Scientist: The target is (3R)-hydroxymyristoyl-[acyl-carrier-protein] dehydratase from Nocardia, possibly just one domain of it: MRFHLVDRIDAWEPGRSATGRKLTSNQETYWVRDDSGRAVMPPALVLECVCQTATWLILLGSALTQRATLLAVEEVRQLRAVRPGDVLDIDVQVESMADTAAVVNGVVRVDGEPVLTASRIMCGLMPADELDDPTETHRLARLLSRKELVR

The starting design is a 94-residue minibinder: MKKKYARESAKILREAGFDEYADLVEDALDNPDSPSVKVIYIPRPDGDEVVIAVRPLGPGRWSVVGSPLFDAESEEEFREIVRQLDEILRRARR

In silico complex, binder last:
Amino acid sequence: MRFHLVDRIDAWEPGRSATGRKLTSNQETYWVRDDSGRAVMPPALVLECVCQTATWLILLGSALTQRATLLAVEEVRQLRAVRPGDVLDIDVQVESMADTAAVVNGVVRVDGEPVLTASRIMCGLMPADELDDPTETHRLARLLSRKELVR
Amino acid sequence: MKKKYARESAKILREAGFDEYADLVEDALDNPDSPSVKVIYIPRPDGDEVVIAVRPLGPGRWSVVGSPLFDAESEEEFREIVRQLDEILRRARR
């Protein structure tokens, strides 16, 4: 995972759910203009925040041994614009889990209101050390979760 | 997703029971000009391509195949992927 967007994983329940958080700032480089000329976060990046939270759910739930790769999303719904200064609260839940694939659902909220939903995020599962440096993954997991990780 | 892995991705989807989305990946590879699918190709220095297929489903609703940002290896690629996806989604709303 090269372009890390999620700032914190506040909670997770292995094989079931996770909560992530993304703080936004007008100093970040990805803002575009909507039809009214106002700054908005591209919906693809809001979706990416959900996908990264789902990836961390799988990593943390597997003691950093399994990593998700995104294959497809059945439906993304854009409900509200995300603007500079918004705090994204990201919830993901596992719908199903198998040996090589998982289905995850996600929602992003700002001030308690849904701004984007991602239904049936279809993930491939593979050994994390085939994609990522284990030392760096472990370092990021400690920073994001702010917890001592169980071996 | 990288084009060289797209058929393997379709295989994984089919084996997991997601035949419709496996077909969408294969259609994006074989019929990139289909009006029901918008495909992004971003050339890479290693001769591969990033392939992302977007299916508009209505105002503010869409499905996607491929990992749009996991495959970016430079800030330039990242911004280009974001720009092309945003353009597709804006056109679909019109």
């Amino acid at each position: 995972m090269r372009f890390h967007l999620v700032d914190r994983i506040d909670a997770w329940e292995p094989g079931r759910s996770a909560t992530g958080r993304k703080l936004t700032s007008n100093q970040e480089t990805y803002w575009v203009r909507d039809d009214s000329g106002r700054a908005v976060m591209p919906p693809a990046l809001v979706l990416e925040c959900v996908c990264q939270t789902a990836t961390w759910l799988i990593l943390l739930g597997s003691a950093l041994t399994q990593r998700a790769t995104l294959l497809a999303v059945e439906e993304v719904r854009q409900l509200r614009a995300v603007r500079p200064g918004d705090v994204l609260d990201i919830d993901v839940q596992v719908e199903s889990m198998a040996d090589t694939a998982a289905v995850v659902n996600g929602v992003v909220r700002v001030d308690g209101e849904p701004v984007l939903t991602a239904s049936r995020i279809m993930c491939g599962l593979m050994p994390a050390d085939e994609l990522d440096d284990p030392t760096e993954t472990h370092r990021l997991a400690r920073l994001l979760s702010r917890k001592e990780l169980v071996r | 997703m990288k084009k060289k892995y797209a058929r393997e991705s379709a295989k994984i989807l089919r084996e997991a029971g997601f035949d419709e989305y496996a077909d969408l990946v294969e259609d994006a590879l074989d019929n990139p000009d289909s009006p029901s699918v918008k495909v992004i190709y971003i050339p890479r220095p290693d001769g591969d391509e990033v392939v992302i297929a977007v299916r508009p489903l209505g105002p503010g609703r869409w499905s996607v195949v491929g990992s749009p940002l996991f495959d970016a290896e430079s800030e330039e690629e990242f911004r280009e992927i974001v720009r092309q996806l945003d353009e597709i989604l804006r056109r679909a709303r019109r």

Where does it sit?

Colleague: The binder's third strand and flanking loops form backbone hydrogen bonds with target Leu71, Val73, Val76 and Gln78. Binder Ile12, Leu13, Phe18 and Tyr21 cover a patch around target Leu71 and Met122. The binder loop carrying Leu69 and Phe70, together with the third helix, meets target Phe3 and a helical stretch including Leu45, Glu48 and Gln52. These structures and all the binding outcomes are computer predictions, not measurements.

Scientist: What does Phe70Tyr do in that binder loop?

Colleague: The mutant is expected to bind about as well as the parent sequence, meaning the best design so far, so Phe70 stays. Tyrosine keeps target Met1 and Gln52, but trades packing against Glu48, Cys51 and Leu70 for contact with Arg67 and a backbone hydrogen bond to Glu48. The gains and losses may cancel.

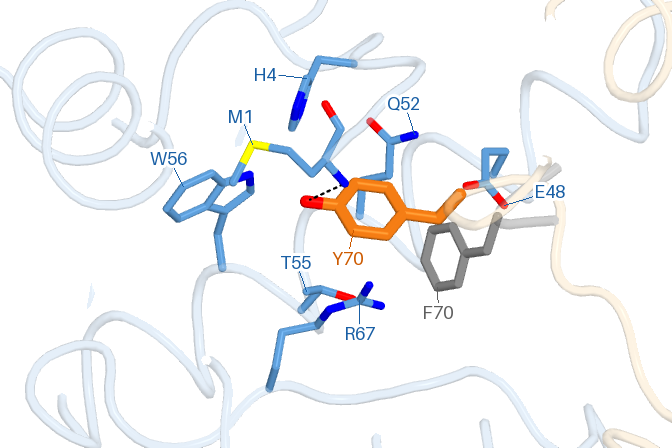
Phe70Tyr, with the old side chain gray, the new one orange and target residues, including Met1, Glu48, Gln52 and Arg67, blue. Dashes in these pictures mark polar contacts in a single prediction; the text goes by what most predictions agree on, which may be fewer bonds.

Scientist: And Ser67Ala, in the same loop?

Colleague: Predicted binding is essentially unchanged, and serine is kept. Alanine only grazes target Leu70, which serine rests against, and a few contacts shift elsewhere. The hydroxyl seems dispensable in this background.

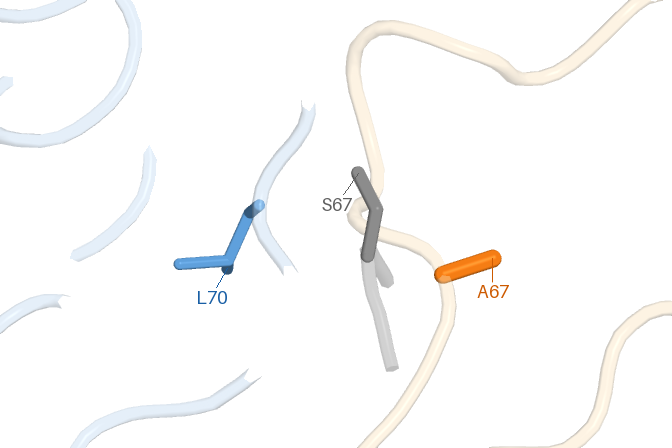
Ser67Ala beside target Leu70.

Scientist: What about Val82Leu, in the binder's third helix?

Colleague: This mutant is expected to be a stronger binder, and it becomes the parent sequence. Valine touches target Pro42 and Leu45, whereas leucine here touches only Pro42. A longer hydrophobic side chain might fit that nonpolar surface better, but the contacts don't explain the gain.

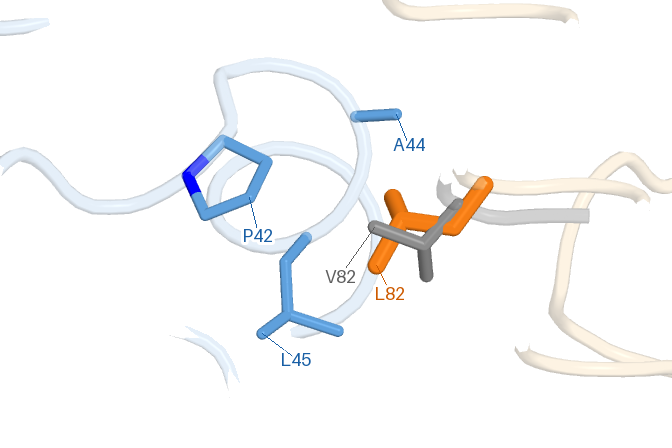
Val82Leu with target Pro42, Ala44 and Leu45.

Scientist: How does Gly66Ala fare, just after the binder's third strand?

Colleague: A weaker binder is expected, so glycine stays. The backbone hydrogen bond to target Leu71 survives, but binder Leu69 leaves target Leu45 and Glu48, and binder Phe70 loses its backbone hydrogen bond to Glu48. Glycine allows backbone shapes that alanine disfavors, so the added methyl may distort the loop, outweighing contacts gained elsewhere.

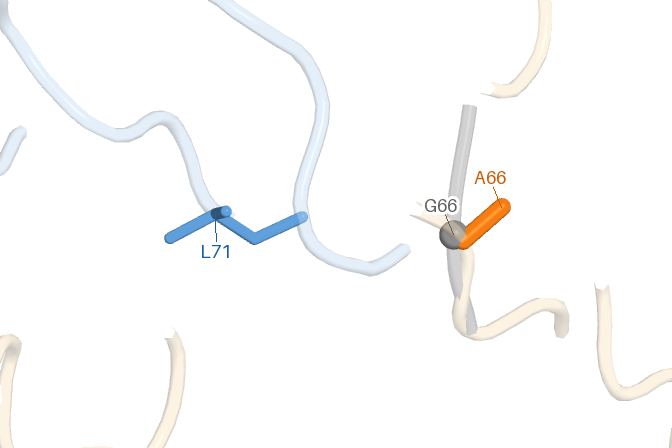
Gly66Ala next to target Leu71.

Scientist: Further along that binder loop, what happens with Ala72Met?

Colleague: It is expected to be a weaker binder and is dropped. Methionine lies against target Phe3 just as alanine does, while binder Phe70 loses its hold on target Glu48 and Thr55, including the backbone hydrogen bond to Glu48. The extra bulk may displace the loop.

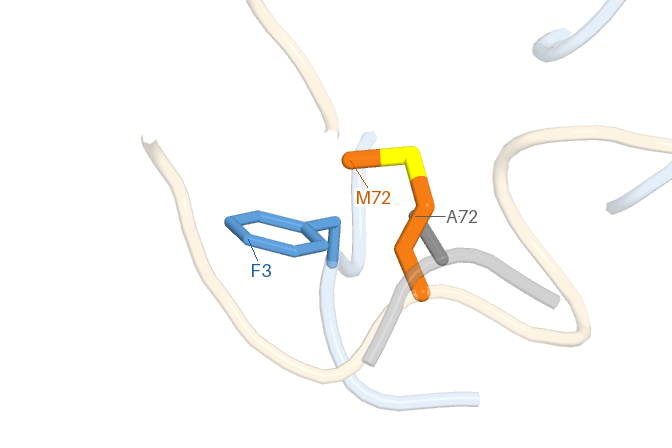
Binder Ala72Met beside target Phe3.

Scientist: And Ala72Ile at the same position?

Colleague: That too is expected to bind more weakly, so alanine remains. Isoleucine still meets target Phe3, and binder Phe70 again loses the hydrogen bond to target Glu48 and the contact with Thr55. Two differently shaped side chains cause similar losses, which suggests that size is the problem.

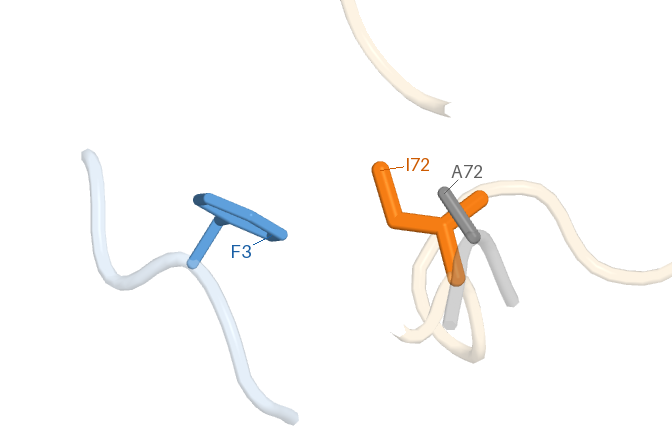
Binder Ala72Ile beside target Phe3.

Scientist: What does Ile12Val do in the binder's first helix?

Colleague: The prediction is a comparable binder, and the parent sequence keeps isoleucine. Both residues rest on target Leu71, so the carbon that valine lacks appears to add little.

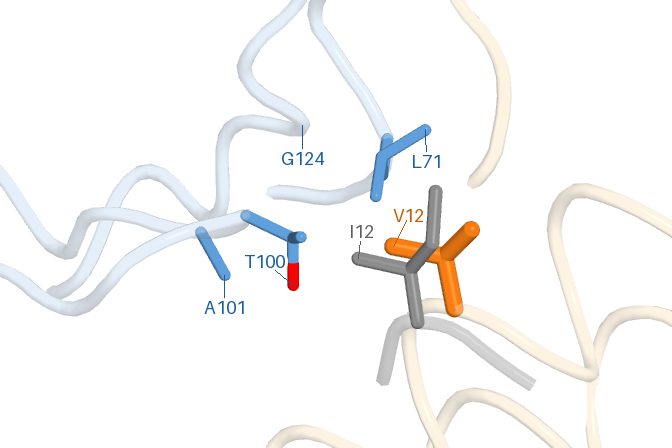
Ile12Val with target Leu71, Thr100, Ala101 and Gly124.

Scientist: And Phe18Leu, in the loop after that helix?

Colleague: The mutant is expected to be a weaker binder, so Phe18 is retained. Phenylalanine reaches target Val103, while leucine contacts Met122 instead, and binder Phe70 also loses target Cys51. Being hydrophobic may not be enough here without the ring's reach or flat shape.

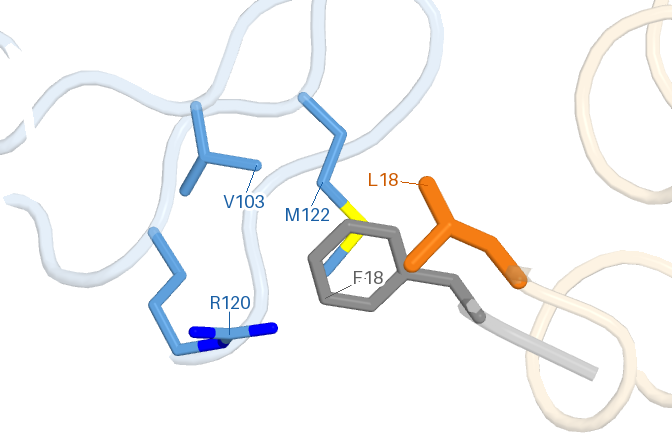
Phe18Leu among target Val103, Arg120 and Met122.

Scientist: How about Tyr21His, in the binder's second helix?

Colleague: Expected binding stays about level, and the mutation isn't adopted. Histidine preserves the packing against target Glu74 and Met122 but lacks tyrosine's hydrogen bond to Glu74. That bond may be worth little, or a new one from binder Trp62 to target Gln78 may compensate.

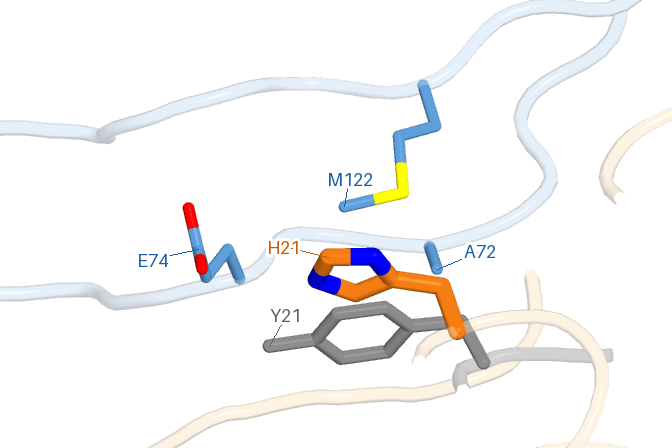
Tyr21His with target Ala72, Glu74 and Met122.

Scientist: And Tyr21Leu?

Colleague: Here a stronger binder is expected, and Leu21 joins Leu82 in the parent sequence. Leucine gives up the hydrogen bond to target Glu74 and the contact with Met122, settling along target Ala72, Val73 and Glu74. Nearby, binder Val65 gains target Ala72, while binder Ile12 and Leu13 leave target Leu71. Histidine loses the same hydrogen bond without benefit, so the gain plausibly comes from leucine's nonpolar fit against the strand.

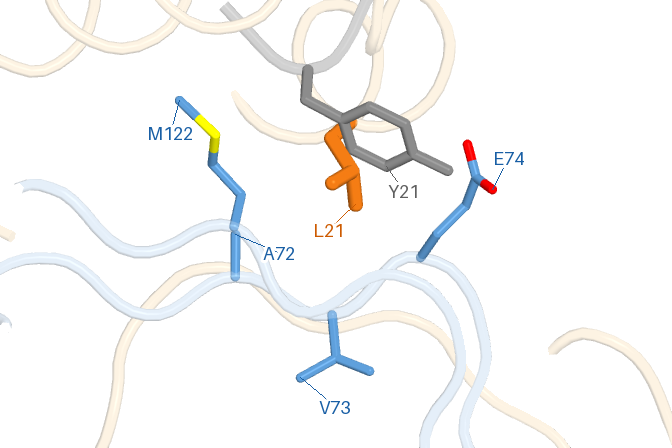
Tyr21Leu with target Ala72, Val73, Glu74 and Met122.

Scientist: Back in the binder's third helix, what about Phe78Leu?

Colleague: It is predicted to bind much like the parent sequence, which stays as it is. Leucine keeps target Phe3 but no longer reaches Leu45. Binder Leu69 picks up target Phe3 and Leu5, perhaps making up for the missing ring.

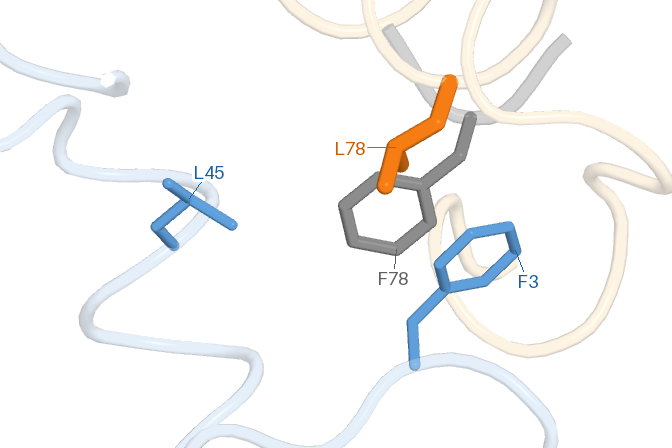
Phe78Leu near target Phe3 and Leu45.

Scientist: What does Arg61Tyr do on the binder's third strand?

Colleague: No real change in binding is expected, and arginine stays. Both side chains lie against target Arg77. Tyrosine removes the pairing of two positive charges there, but also sacrifices the salt bridge to target Glu75, and those effects may offset each other.

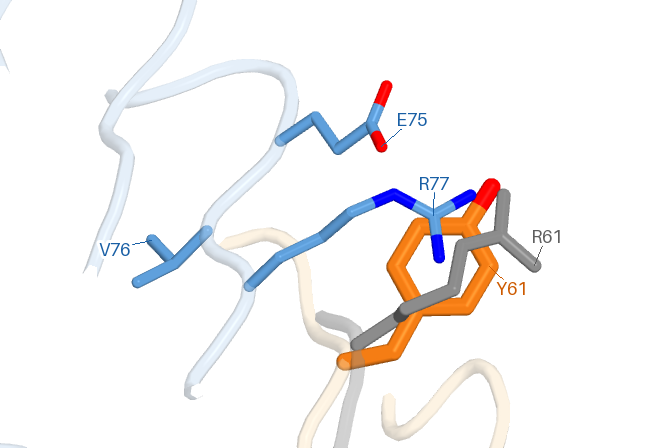
Arg61Tyr alongside target Glu75, Val76 and Arg77.

Scientist: And Leu69Val, in the loop after that strand?

Colleague: This mutant is expected to be a similar binder, so it isn't carried forward. Valine keeps target Met1 and Gln52 and adds Glu48, while binder Phe70 and Leu82 lose target Ala68 and Ala44, respectively. The position seems to tolerate a smaller aliphatic residue.

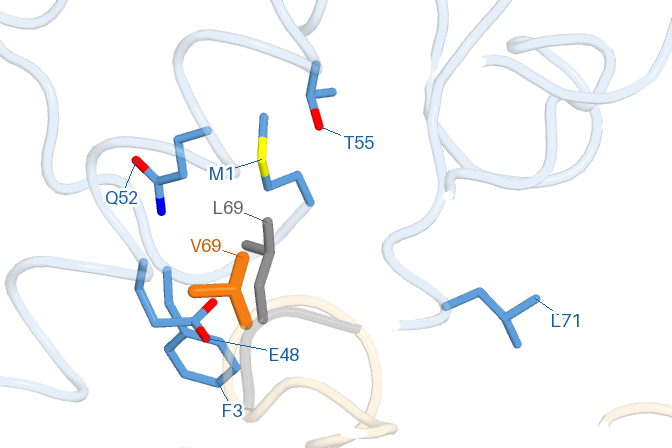
Leu69Val with target residues including Met1, Glu48 and Gln52.

Scientist: What happens with Val65Lys, on the binder's third strand?

Colleague: It is expected to be a far weaker binder, and valine is kept. Valine sits against target Ala72, whereas lysine only brushes Leu71 and Ala72. Binder Leu21 also loses target Ala72, and binder Phe18 loses target Arg120 and Met122, although a few other contacts form. A long, charged side chain with no acidic partner is probably costly on this nonpolar patch and may push its neighbors out of place.

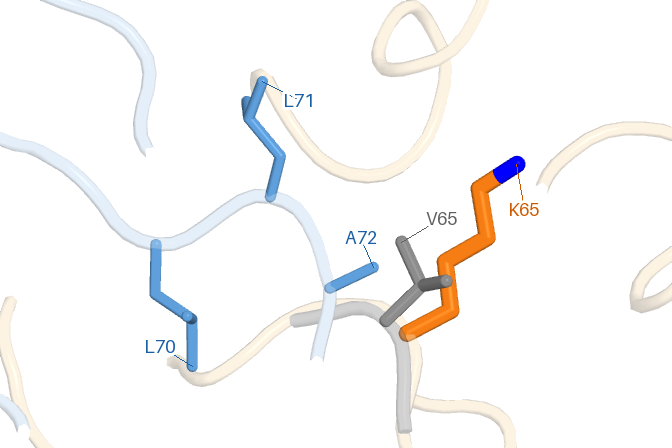
Val65Lys facing target Leu70, Leu71 and Ala72.

Scientist: And Leu57Lys, on the binder's second strand?

Colleague: That one is expected to be a stronger binder and becomes the parent sequence. Leucine makes only glancing contact with target Glu74 and Glu75. Lysine forms a salt bridge with Glu75 and a hydrogen bond to the Glu74 backbone, which binder Ser63 now bonds to as well. Unlike at position 65, the charge has partners, which likely explains the gain.

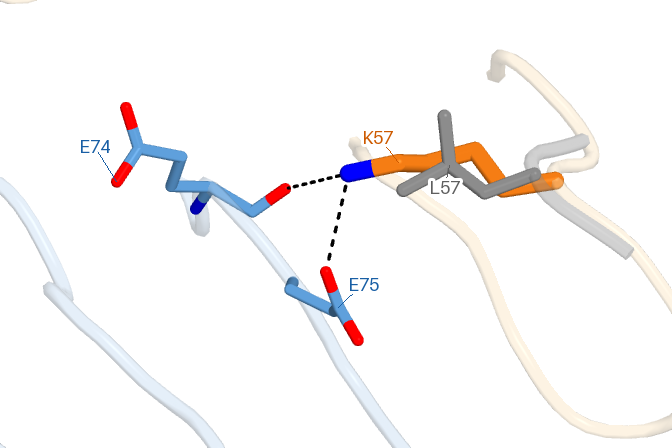
Leu57Lys with target Glu74 and Glu75.

Scientist: Which design comes out best overall?

Colleague: Val82Leu + Tyr21Leu + Leu57Lys, which is expected to be a far stronger binder than the start and has a confidently predicted interface. Its sequence is: MKKKYARESAKILREAGFDELADLVEDALDNPDSPSVKVIYIPRPDGDEVVIAVRPKGPGRWSVVGSPLFDAESEEEFREILRQLDEILRRARR

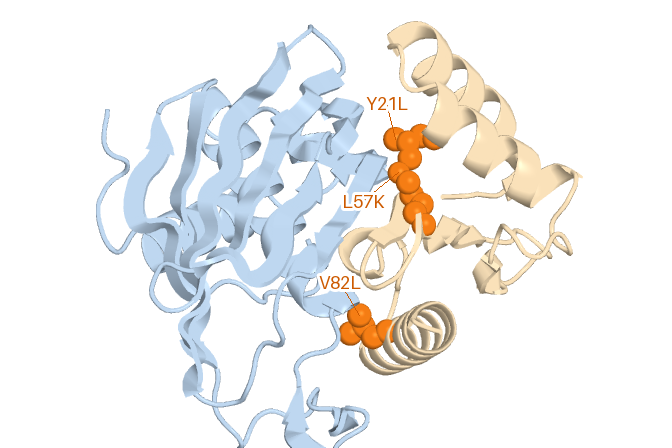
The whole final complex, with the target pale blue, the binder pale orange and the side chains that differ from the start as orange spheres.

Scientist: So what does this target want from a binder?

Colleague: The predictions favor a strand paired with the target's Leu71 to Gln78 stretch, through the backbones of binder Gly60, Trp62, Val64 and Gly66, with side chains matched to each neighboring patch. That means aliphatic residues at binder positions 21 and 65 around target Ala72, phenylalanine at 18 by target Val103, and lysine at 57 facing target Glu75. On the helical side, they favor leucine at binder position 82, which in the final design rests on target Ala44 and Leu45. Binder Leu69, Phe70 and Phe78 add packing there, though each tolerates the conservative swap tried, as do Ile12 and Ser67.

The predictions disfavor lysine at binder position 65 most of all, and also replacing the Phe18 ring with leucine. Binder Gly66 and Ala72 are best left small, since larger residues there appear to loosen the loop's hold on target Glu48.